# A nanobody against a Leptospira PF08922 domain protein

The starting design was a 124-residue nanobody (VHH) modelled against a PF08922 domain protein from Leptospira. All structures here were computed, and the effects on binding are predictions that have not been tested by experiment.

Target sequence: MNSVTIQFQATVWIYPGKGGWHFLTLPVKISKEIRTILDKTHRSWGMIPVLAKIGITSWNTSIFPEKNSIKYVLPLKANVRKKEKITVNQKVRVSITIQF

Starting design: QVQLVESGGGLVQAGGSLRLSCAASGFTVSDYAVGWYRQAPGKQRELVAAILSSGGTLYGDSVKGRFTISRGNAKNTVYLQMNSLSVEDTAVYYCARSKLPFGTLLSASEVGYWGQGTQVTVSS

In silico complex, binder last:
């Protein structure tokens, strides 16, 4: 089974609405590469399971297509934010690993 | 004209390390997927590792954790650091570039250009 690991930096933002969900937006170049991989492996451009890592904390989650955009977003769970002391508007470095 | 020139192959004892280099000319390495395939005697070429235009990395299952691909943009060169080598790593290692700038090298059919190969031999 093949996998790809991608690192990027992004600024934490909060989705407007109930729940206070925090997200990172994947850069366009990376989002396009992921879509190319999905096409080559005959998968849709929907939700993609990933292993995410910030600092020393790894967790299983998914990236989601952003509405009206080619970009993906990565949710940041409350426990990850607590462990890594992540706050809104902070720039963070994250890696994601996608298996095909 | 696109060229891929491999170096760094040779004979190494099991448990040892080698570093392969792929010097590229005729294109910018960060614009394409560039990586390594290998072919052992009597086997088909298999993906070893690739580095994507974004810097994302892809590894074959048999080398994950032991091999590291990297890119030196100033020298327009892609490197493969091979650690904890075993006899099963004995093969000709080929540098490969994708046909298209956003390629992945997931299959050999995506390769647009091949290097001439460098032999890696691991003795027990």
């Amino acid at each position: 089974m093949n996998s790809v690991t991608i690192q990027f930096q992004a600024t934490v933002w909060i989705y407007p609405g109930k729940g206070g969900w925090h997200f990172l937006t994947l850069p366009v170049k990376i989002s396009k590469e992921i879509r190319t991989i999905l096409d080559k492996t005959h998968r849709s451009w929907g939700m993609i399971p990933v292993l995410a890592k910030i600092g020393i904390t790894s967790w299983n989650t998914s990236i989601f297509p952003e509405k009206n955009s080619i970009k993906y977003v990565l949710p940041l769970k409350a426990n990850v934010r607590k462990k890594e002391k992540i706050t809104v508007n902070q720039k963070v470095r994250v890696s994601i690993t996608i298996q095909f | 004209q696109v060229q891929l020139v491999e170096s760094g192959g040779g004979l190494v004892q099991a448990g040892g390390s080698l570093r392969l280099s792929c010097a590229a000319s005729g294109f910018t390495v960060s614009d394409y997927a560039v990586g390594w395939y290998r072919q052992a005697p009597g086997k088909q070429r298999e993906l070893v590792a690739a580095i994507l235009s974004s810097g994302g990395t892809l590894y074959g299952d048999s080398v994950k954790g032991r091999f590291t691909i990297s890119r030196g943009n100033a020298k327009n060169t892609v490197y493969l650091q091979m650690n904890s080598l075993s006899v099963e790593d004995t093969a000709v290692y080929y540098c490969a570039r994708s046909k298209l700038p956003f390629g992945t090298l997931l299959s050999a059919s995506e390769v647009g250009y091949w290097g001439q190969g460098t032999q890696v031999t691991v003795s027990s």

Residues are numbered sequentially along each chain, not by an antibody scheme. The nanobody sat across the target's N-terminal strand and a helical surface. Along the strand, Thr57 of CDR2 paired its backbone with that of target Thr5, and binder Leu58 rested on target Val4. From the framework, Asp61 lay against target Met1 and hydrogen-bonded to its backbone, while Lys64 hydrogen-bonded to target Ser3.

On the helical surface, CDR2 residues Leu52, Ser53 and Ser54 gathered around target Glu33, with Ser53 also reaching target Lys29. In CDR3, Thr104 met target Ile37, Leu106 met target Ile37 and Phe100, and Glu110 lay against target Lys40. Every mutation below was in the binder, and each mutant was made from and compared with the working design, the best up to that point.

1. Glu110 to Asp, in CDR3, left the ranking about the same. Glutamate had rested against target Lys40, and the shorter aspartate kept that contact and formed a salt bridge with it. Either acid seemed to suit the lysine, and Glu110 was retained.

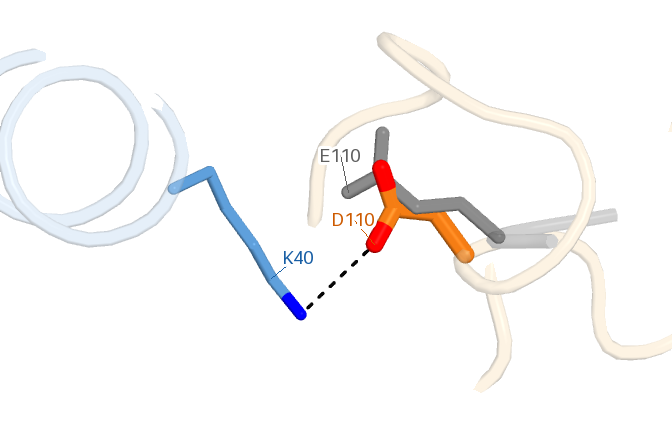
Glu110 to Asp beside target Lys40, with the old side chain gray, the new one orange and the target residue blue. In every panel, a dashed line is a polar contact in that particular model; the discussion ignores those that don't recur across predictions.

2. Phe102 to Gly, in CDR3, increased predicted affinity. The ring had only grazed target Glu33 and Thr36, and glycine made no lasting contact, so no new interaction explains the gain. Removing a bulky, poorly engaged group may have let the loop settle more easily. This mutant became the working design.

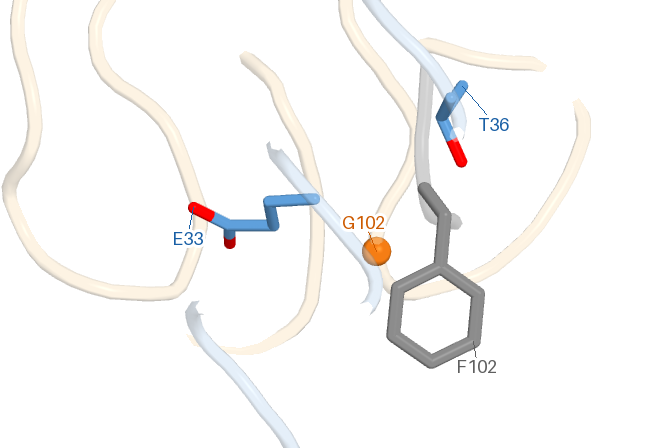
Phe102 to Gly, with target Glu33 and Thr36.

3. Leu52 to Thr, in CDR2, ranked far lower and was set aside. Leucine had lain against target Glu33, whereas the threonine mutant could not be placed reliably on the target. A shorter, branched side chain probably could not cover the same surface.

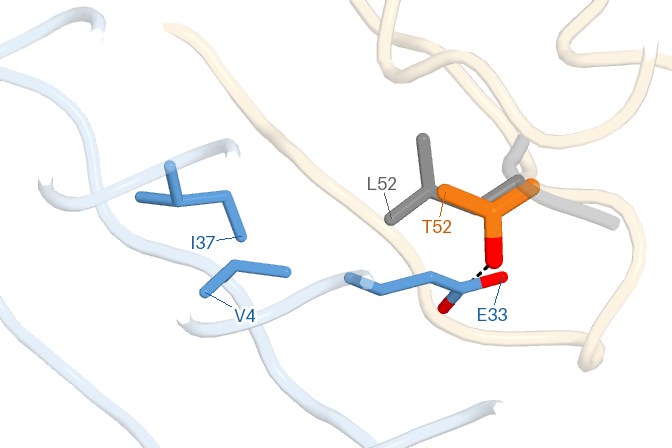
Leu52 to Thr, with target Val4, Glu33 and Ile37.

4. Ser53 to Trp, in CDR2, weakened the modelled interaction. Serine had hydrogen-bonded to target Lys29. Tryptophan leaned on that lysine and bonded to it through the backbone instead, which apparently did not compensate for losing the small polar side chain. Ser53 stayed.

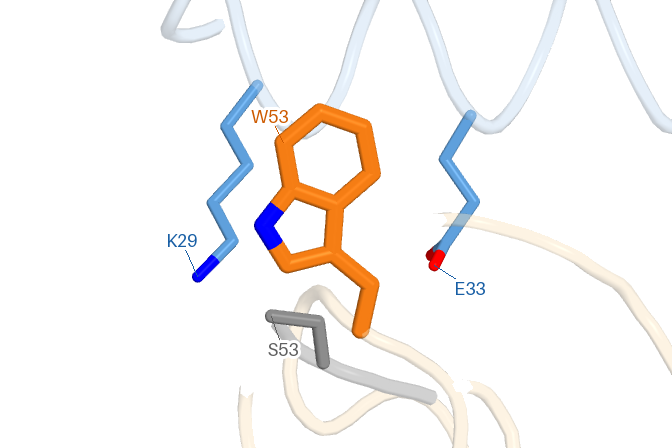
Ser53 to Trp, with target Lys29 and Glu33.

5. With Gly56 to Asn, in CDR2, predicted affinity was much lower. Glycine had made only glancing contact with target Thr5 and Ile6, and asparagine left the binding arrangement uncertain. The position may lack room for a side chain or need a backbone shape that favors glycine, which was retained.

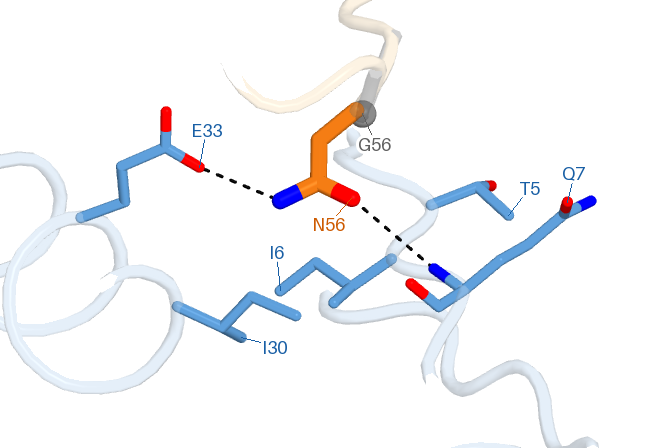
Gly56 to Asn, with target Thr5, Ile6, Gln7, Ile30 and Glu33.

6. Ser53 to Asp decreased predicted affinity sharply and was not kept. An acid might seem a good replacement for the serine's hydrogen bond to target Lys29, but no dependable complex emerged. Target Glu33 was also close, so repulsion between carboxylates is a plausible cause.

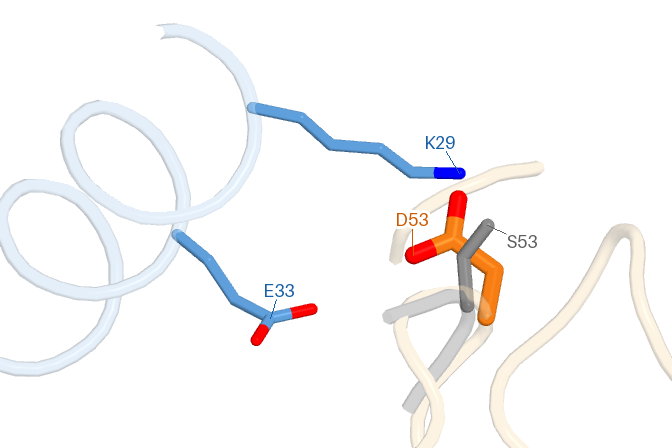
Ser53 to Asp, with target Lys29 and Glu33.

7. Ser54 to Thr, in CDR2, ranked lower. Serine had hydrogen-bonded to target Glu33 through both backbone and side chain. Threonine kept the side-chain bond and pressed against target Lys29, Ile30 and Glu33, but lost the backbone bond. The bonds from binder Ser53 to target Lys29 and binder Lys64 to target Ser3 also disappeared, suggesting that the extra methyl group displaced the loop. Ser54 remained.

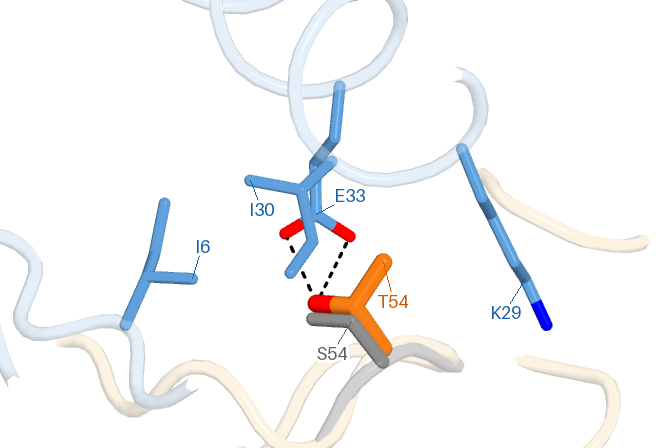
Ser54 to Thr, with target Ile6, Lys29, Ile30 and Glu33.

8. Leu58 to Ile and Tyr59 to Ser, made together in CDR2, strengthened the modelled interaction. In the working design leucine had touched target Val4 and Phe100, and isoleucine kept only Val4. Tyrosine had skimmed target Met1, Asn2 and Ser3, whereas serine formed a backbone-to-backbone hydrogen bond with Ser3, although binder Lys64 lost its bond to that residue. Longer pairing along the strand may account for the gain, but neither mutation can be credited alone. Both were carried forward.

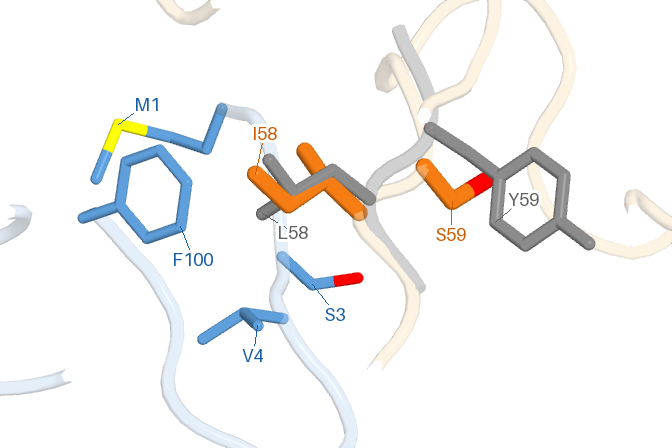
Leu58 to Ile and Tyr59 to Ser, with target Met1, Ser3, Val4 and Phe100.

9. Ile58 to Ser in CDR2, combined with Leu106 to Glu in CDR3, ranked far lower. Isoleucine had covered target Val4, and leucine had lain against target Ile37, Lys40 and Phe100. The mutant had no reliable placement, perhaps because polar groups now faced largely nonpolar surfaces. The effects of the two mutations could not be separated, and neither was kept.

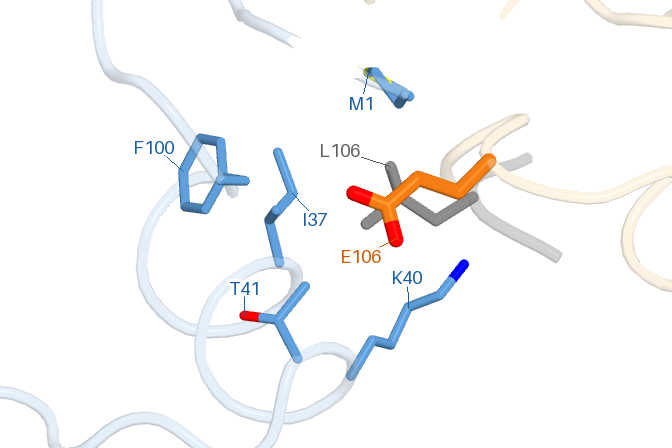
Leu106 to Glu, with target Met1, Ile37, Lys40, Thr41 and Phe100.

10. Ile58 to Thr greatly decreased predicted affinity. Both residues touched target Val4, so the contacts alone do not explain the loss. Threonine branches like isoleucine but is smaller and carries a hydroxyl, which is probably costly to bury against valine. Ile58 was retained.

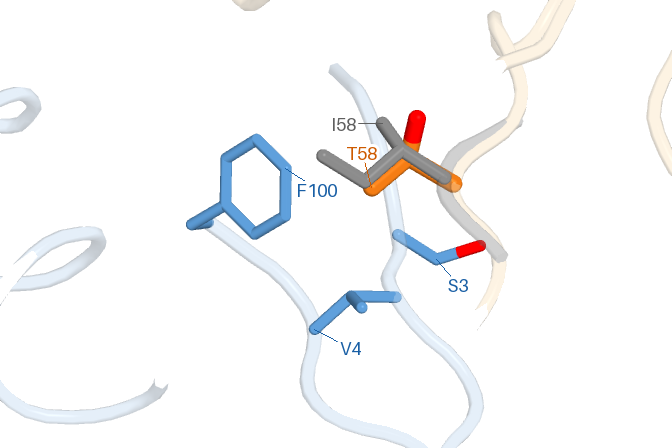
Ile58 to Thr, with target Ser3, Val4 and Phe100.

11. With Thr104 to Val, in CDR3, predicted affinity was higher. In the working design threonine had only brushed target Thr36, Ile37 and Lys40, while valine settled against Thr36 and Ile37. Exchanging a hydroxyl for a methyl group probably suited this largely nonpolar patch of helix. Elsewhere, binder Ser54 gained contact with target Lys29, and binder Glu110 lost a salt bridge it had by then formed with target Lys40. This mutant became the working design.

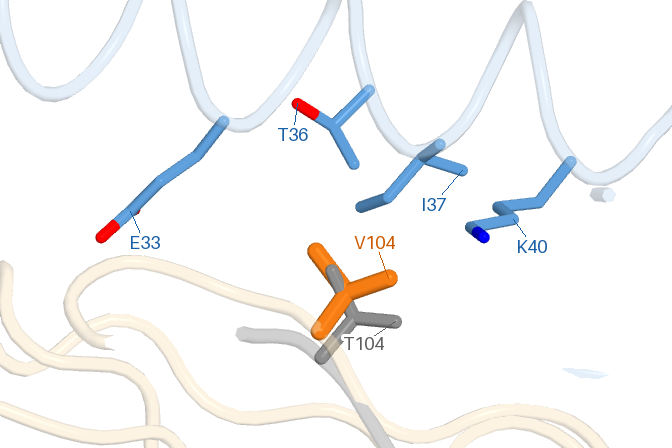
Thr104 to Val, with target Glu33, Thr36, Ile37 and Lys40.

12. Ser54 to Tyr made the modelled interaction much weaker and was discarded. Serine's contact with target Lys29 and its hydrogen bonds to target Glu33 were lost, and the nanobody bound in a different pose, with tyrosine against target Pro27. The ring was probably too large for the original site.

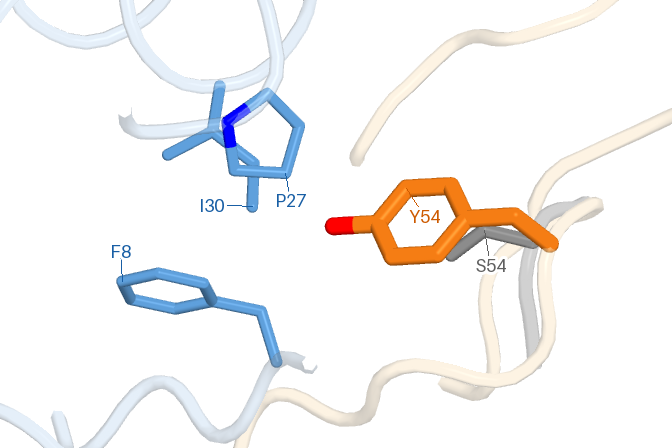
Ser54 to Tyr, with the old binder laid onto the new pose near target Phe8, Pro27 and Ile30.

13. Glu110 to Trp ranked far lower. Tryptophan lay against target Lys40 as glutamate had, and binder Val104 gained contact with the same lysine, so the contacts give no clear cause. Loss of the complementary charge or the added bulk may have been responsible. Glu110 stayed.

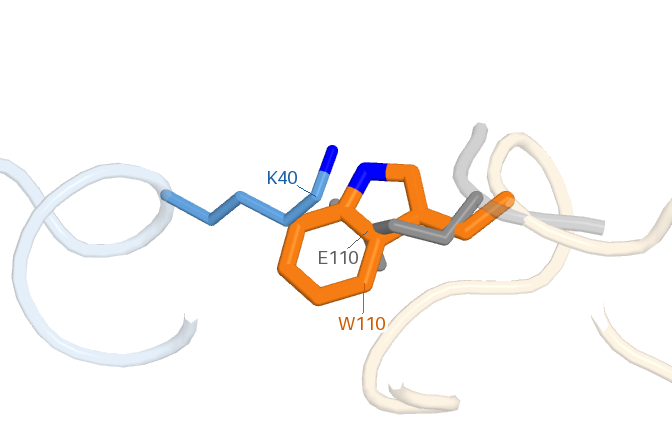
Glu110 to Trp, with target Lys40.

14. After Ile58 to Phe, predicted affinity was much lower. The ring still met target Val4, as isoleucine had, leaving no lost contact to blame. Nonpolar character was apparently not enough, and a broad, rigid ring may fit poorly beside the paired strands. The working design was unchanged.

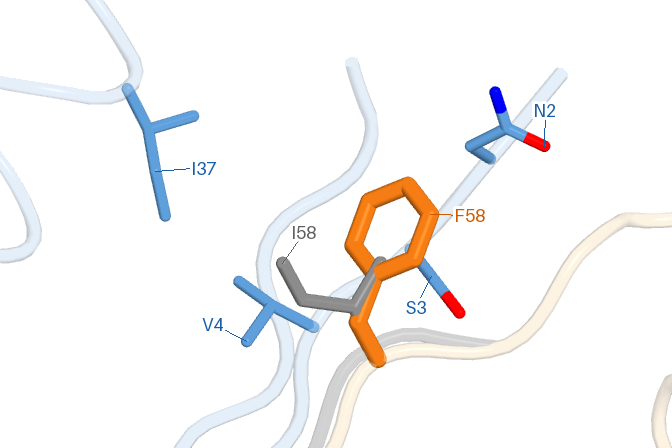
Ile58 to Phe, with target Asn2, Ser3, Val4 and Ile37.

15. Ile58 to Ala weakened the modelled interaction and was not adopted. Firm contact with target Val4 gave way to a light touch on target Ser3 and Val4. Binder Ser54 also lost contact with target Lys29, while binder Val104 gained target Lys40. The penalty was milder than with threonine or phenylalanine, suggesting that underfilling this site cost less than adding polarity or bulk.

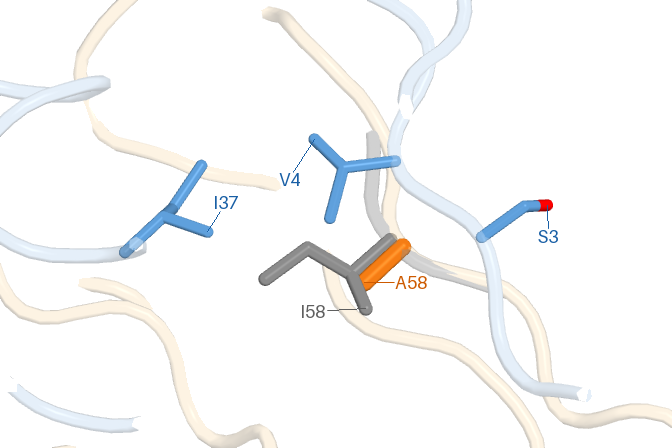
Ile58 to Ala, with target Ser3, Val4 and Ile37.

16. Ser54 to Gly decreased predicted affinity steeply. Glycine preserved the backbone hydrogen bond to target Glu33 but lost the side-chain bond and the contact with target Lys29. Target Lys40 gained a contact from binder Val104 and a salt bridge from binder Glu110, yet these did not compensate. The serine hydroxyl therefore appeared important, and Ser54 was kept.

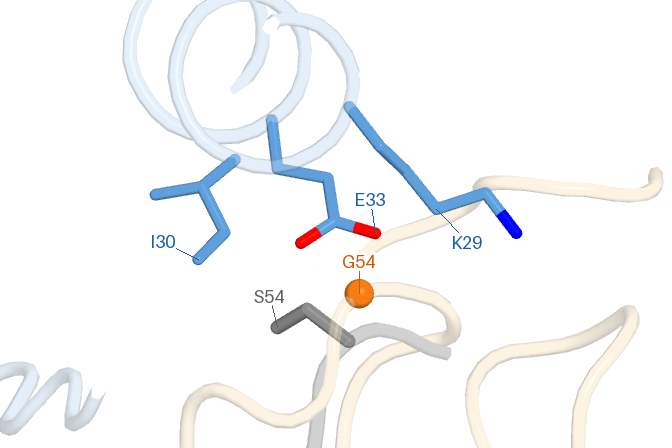
Ser54 to Gly, with target Lys29, Ile30 and Glu33.

17. Ser54 to Lys ranked far lower and was set aside. Lysine could in principle pair with target Glu33, serine's hydrogen-bonding partner, but the mutant gave no trustworthy bound arrangement. Its long side chain may have been crowded, or repelled by target Lys29.

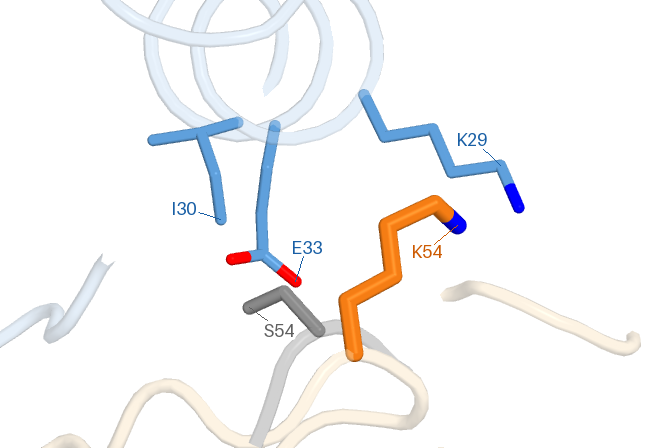
Ser54 to Lys, with target Lys29, Ile30 and Glu33.

18. With Leu52 to Val, the modelled interaction became much weaker. Valine still touched target Glu33, so the contacts leave the loss unexplained. Since threonine had also fared badly here, leucine's reach and shape probably mattered beyond its nonpolar character. Leu52 remained.

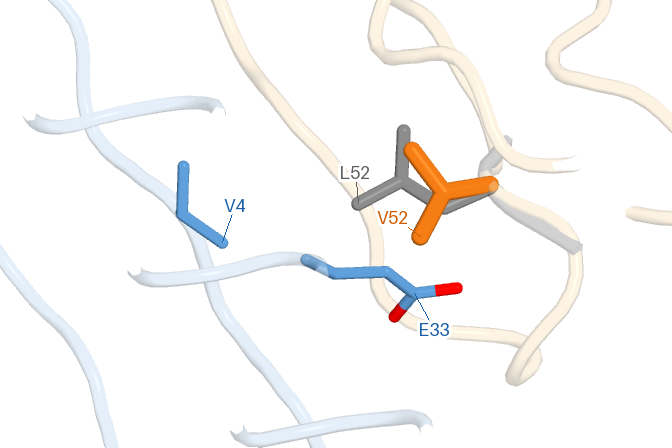
Leu52 to Val, with target Val4 and Glu33.

19. Glu110 to Phe gave a much lower predicted affinity and was not kept. Contact with target Lys40 persisted, offering no direct explanation. Taken with aspartate and tryptophan, the result suggests that an acid suited this position better than an aromatic ring, even without a persistent salt bridge.

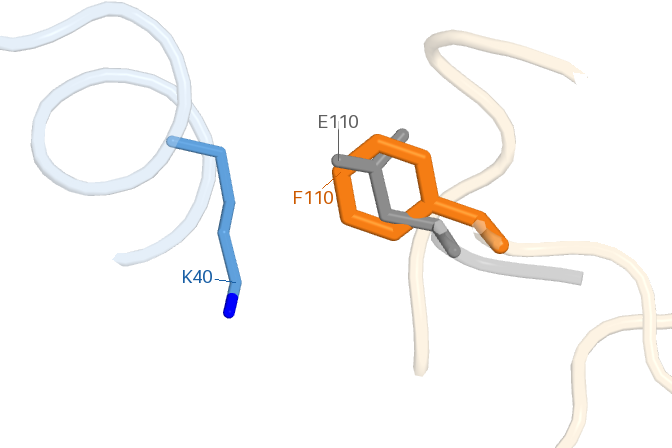
Glu110 to Phe, with target Lys40.

The best design overall was mutant 11, which carried Leu58 to Ile, Tyr59 to Ser, Phe102 to Gly and Thr104 to Val. It ranked far higher than the starting design, and its interface was predicted with confidence.

Final design: QVQLVESGGGLVQAGGSLRLSCAASGFTVSDYAVGWYRQAPGKQRELVAAILSSGGTISGDSVKGRFTISRGNAKNTVYLQMNSLSVEDTAVYYCARSKLPGGVLLSASEVGYWGQGTQVTVSS

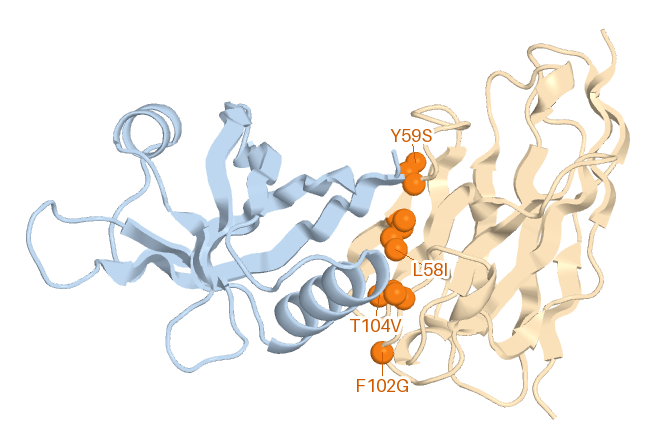
The final complex, with the target pale blue, the binder pale orange and the side chains that differ from the start as orange spheres.

Against this target, the predictions favor a binder that holds the N-terminal strand and the helical surface together. Along the strand, binder Thr57 and Ser59 paired their backbones with target Thr5 and Ser3, and framework Asp61 rested on target Met1. Binder position 58 did best with a medium-sized aliphatic side chain against target Val4, and polar, aromatic or very small replacements all ranked lower. Glycine was strongly preferred to asparagine at binder position 56.

Around target Glu33, the predictions favor leucine at binder position 52 and serines at 53 and 54, with the last bonding through both backbone and hydroxyl. They argue against shortening the leucine, adding bulk or charge at either serine, or removing the hydroxyl at 54.

In CDR3, they favor nonpolar Val104 and Leu106 around target Ile37, glycine over phenylalanine at 102, and an acid over an aromatic ring at 110, beside target Lys40. Across the interface, keeping a contact was often not enough to keep predicted affinity, which appeared to depend on the size, shape and polarity of the side chain making it.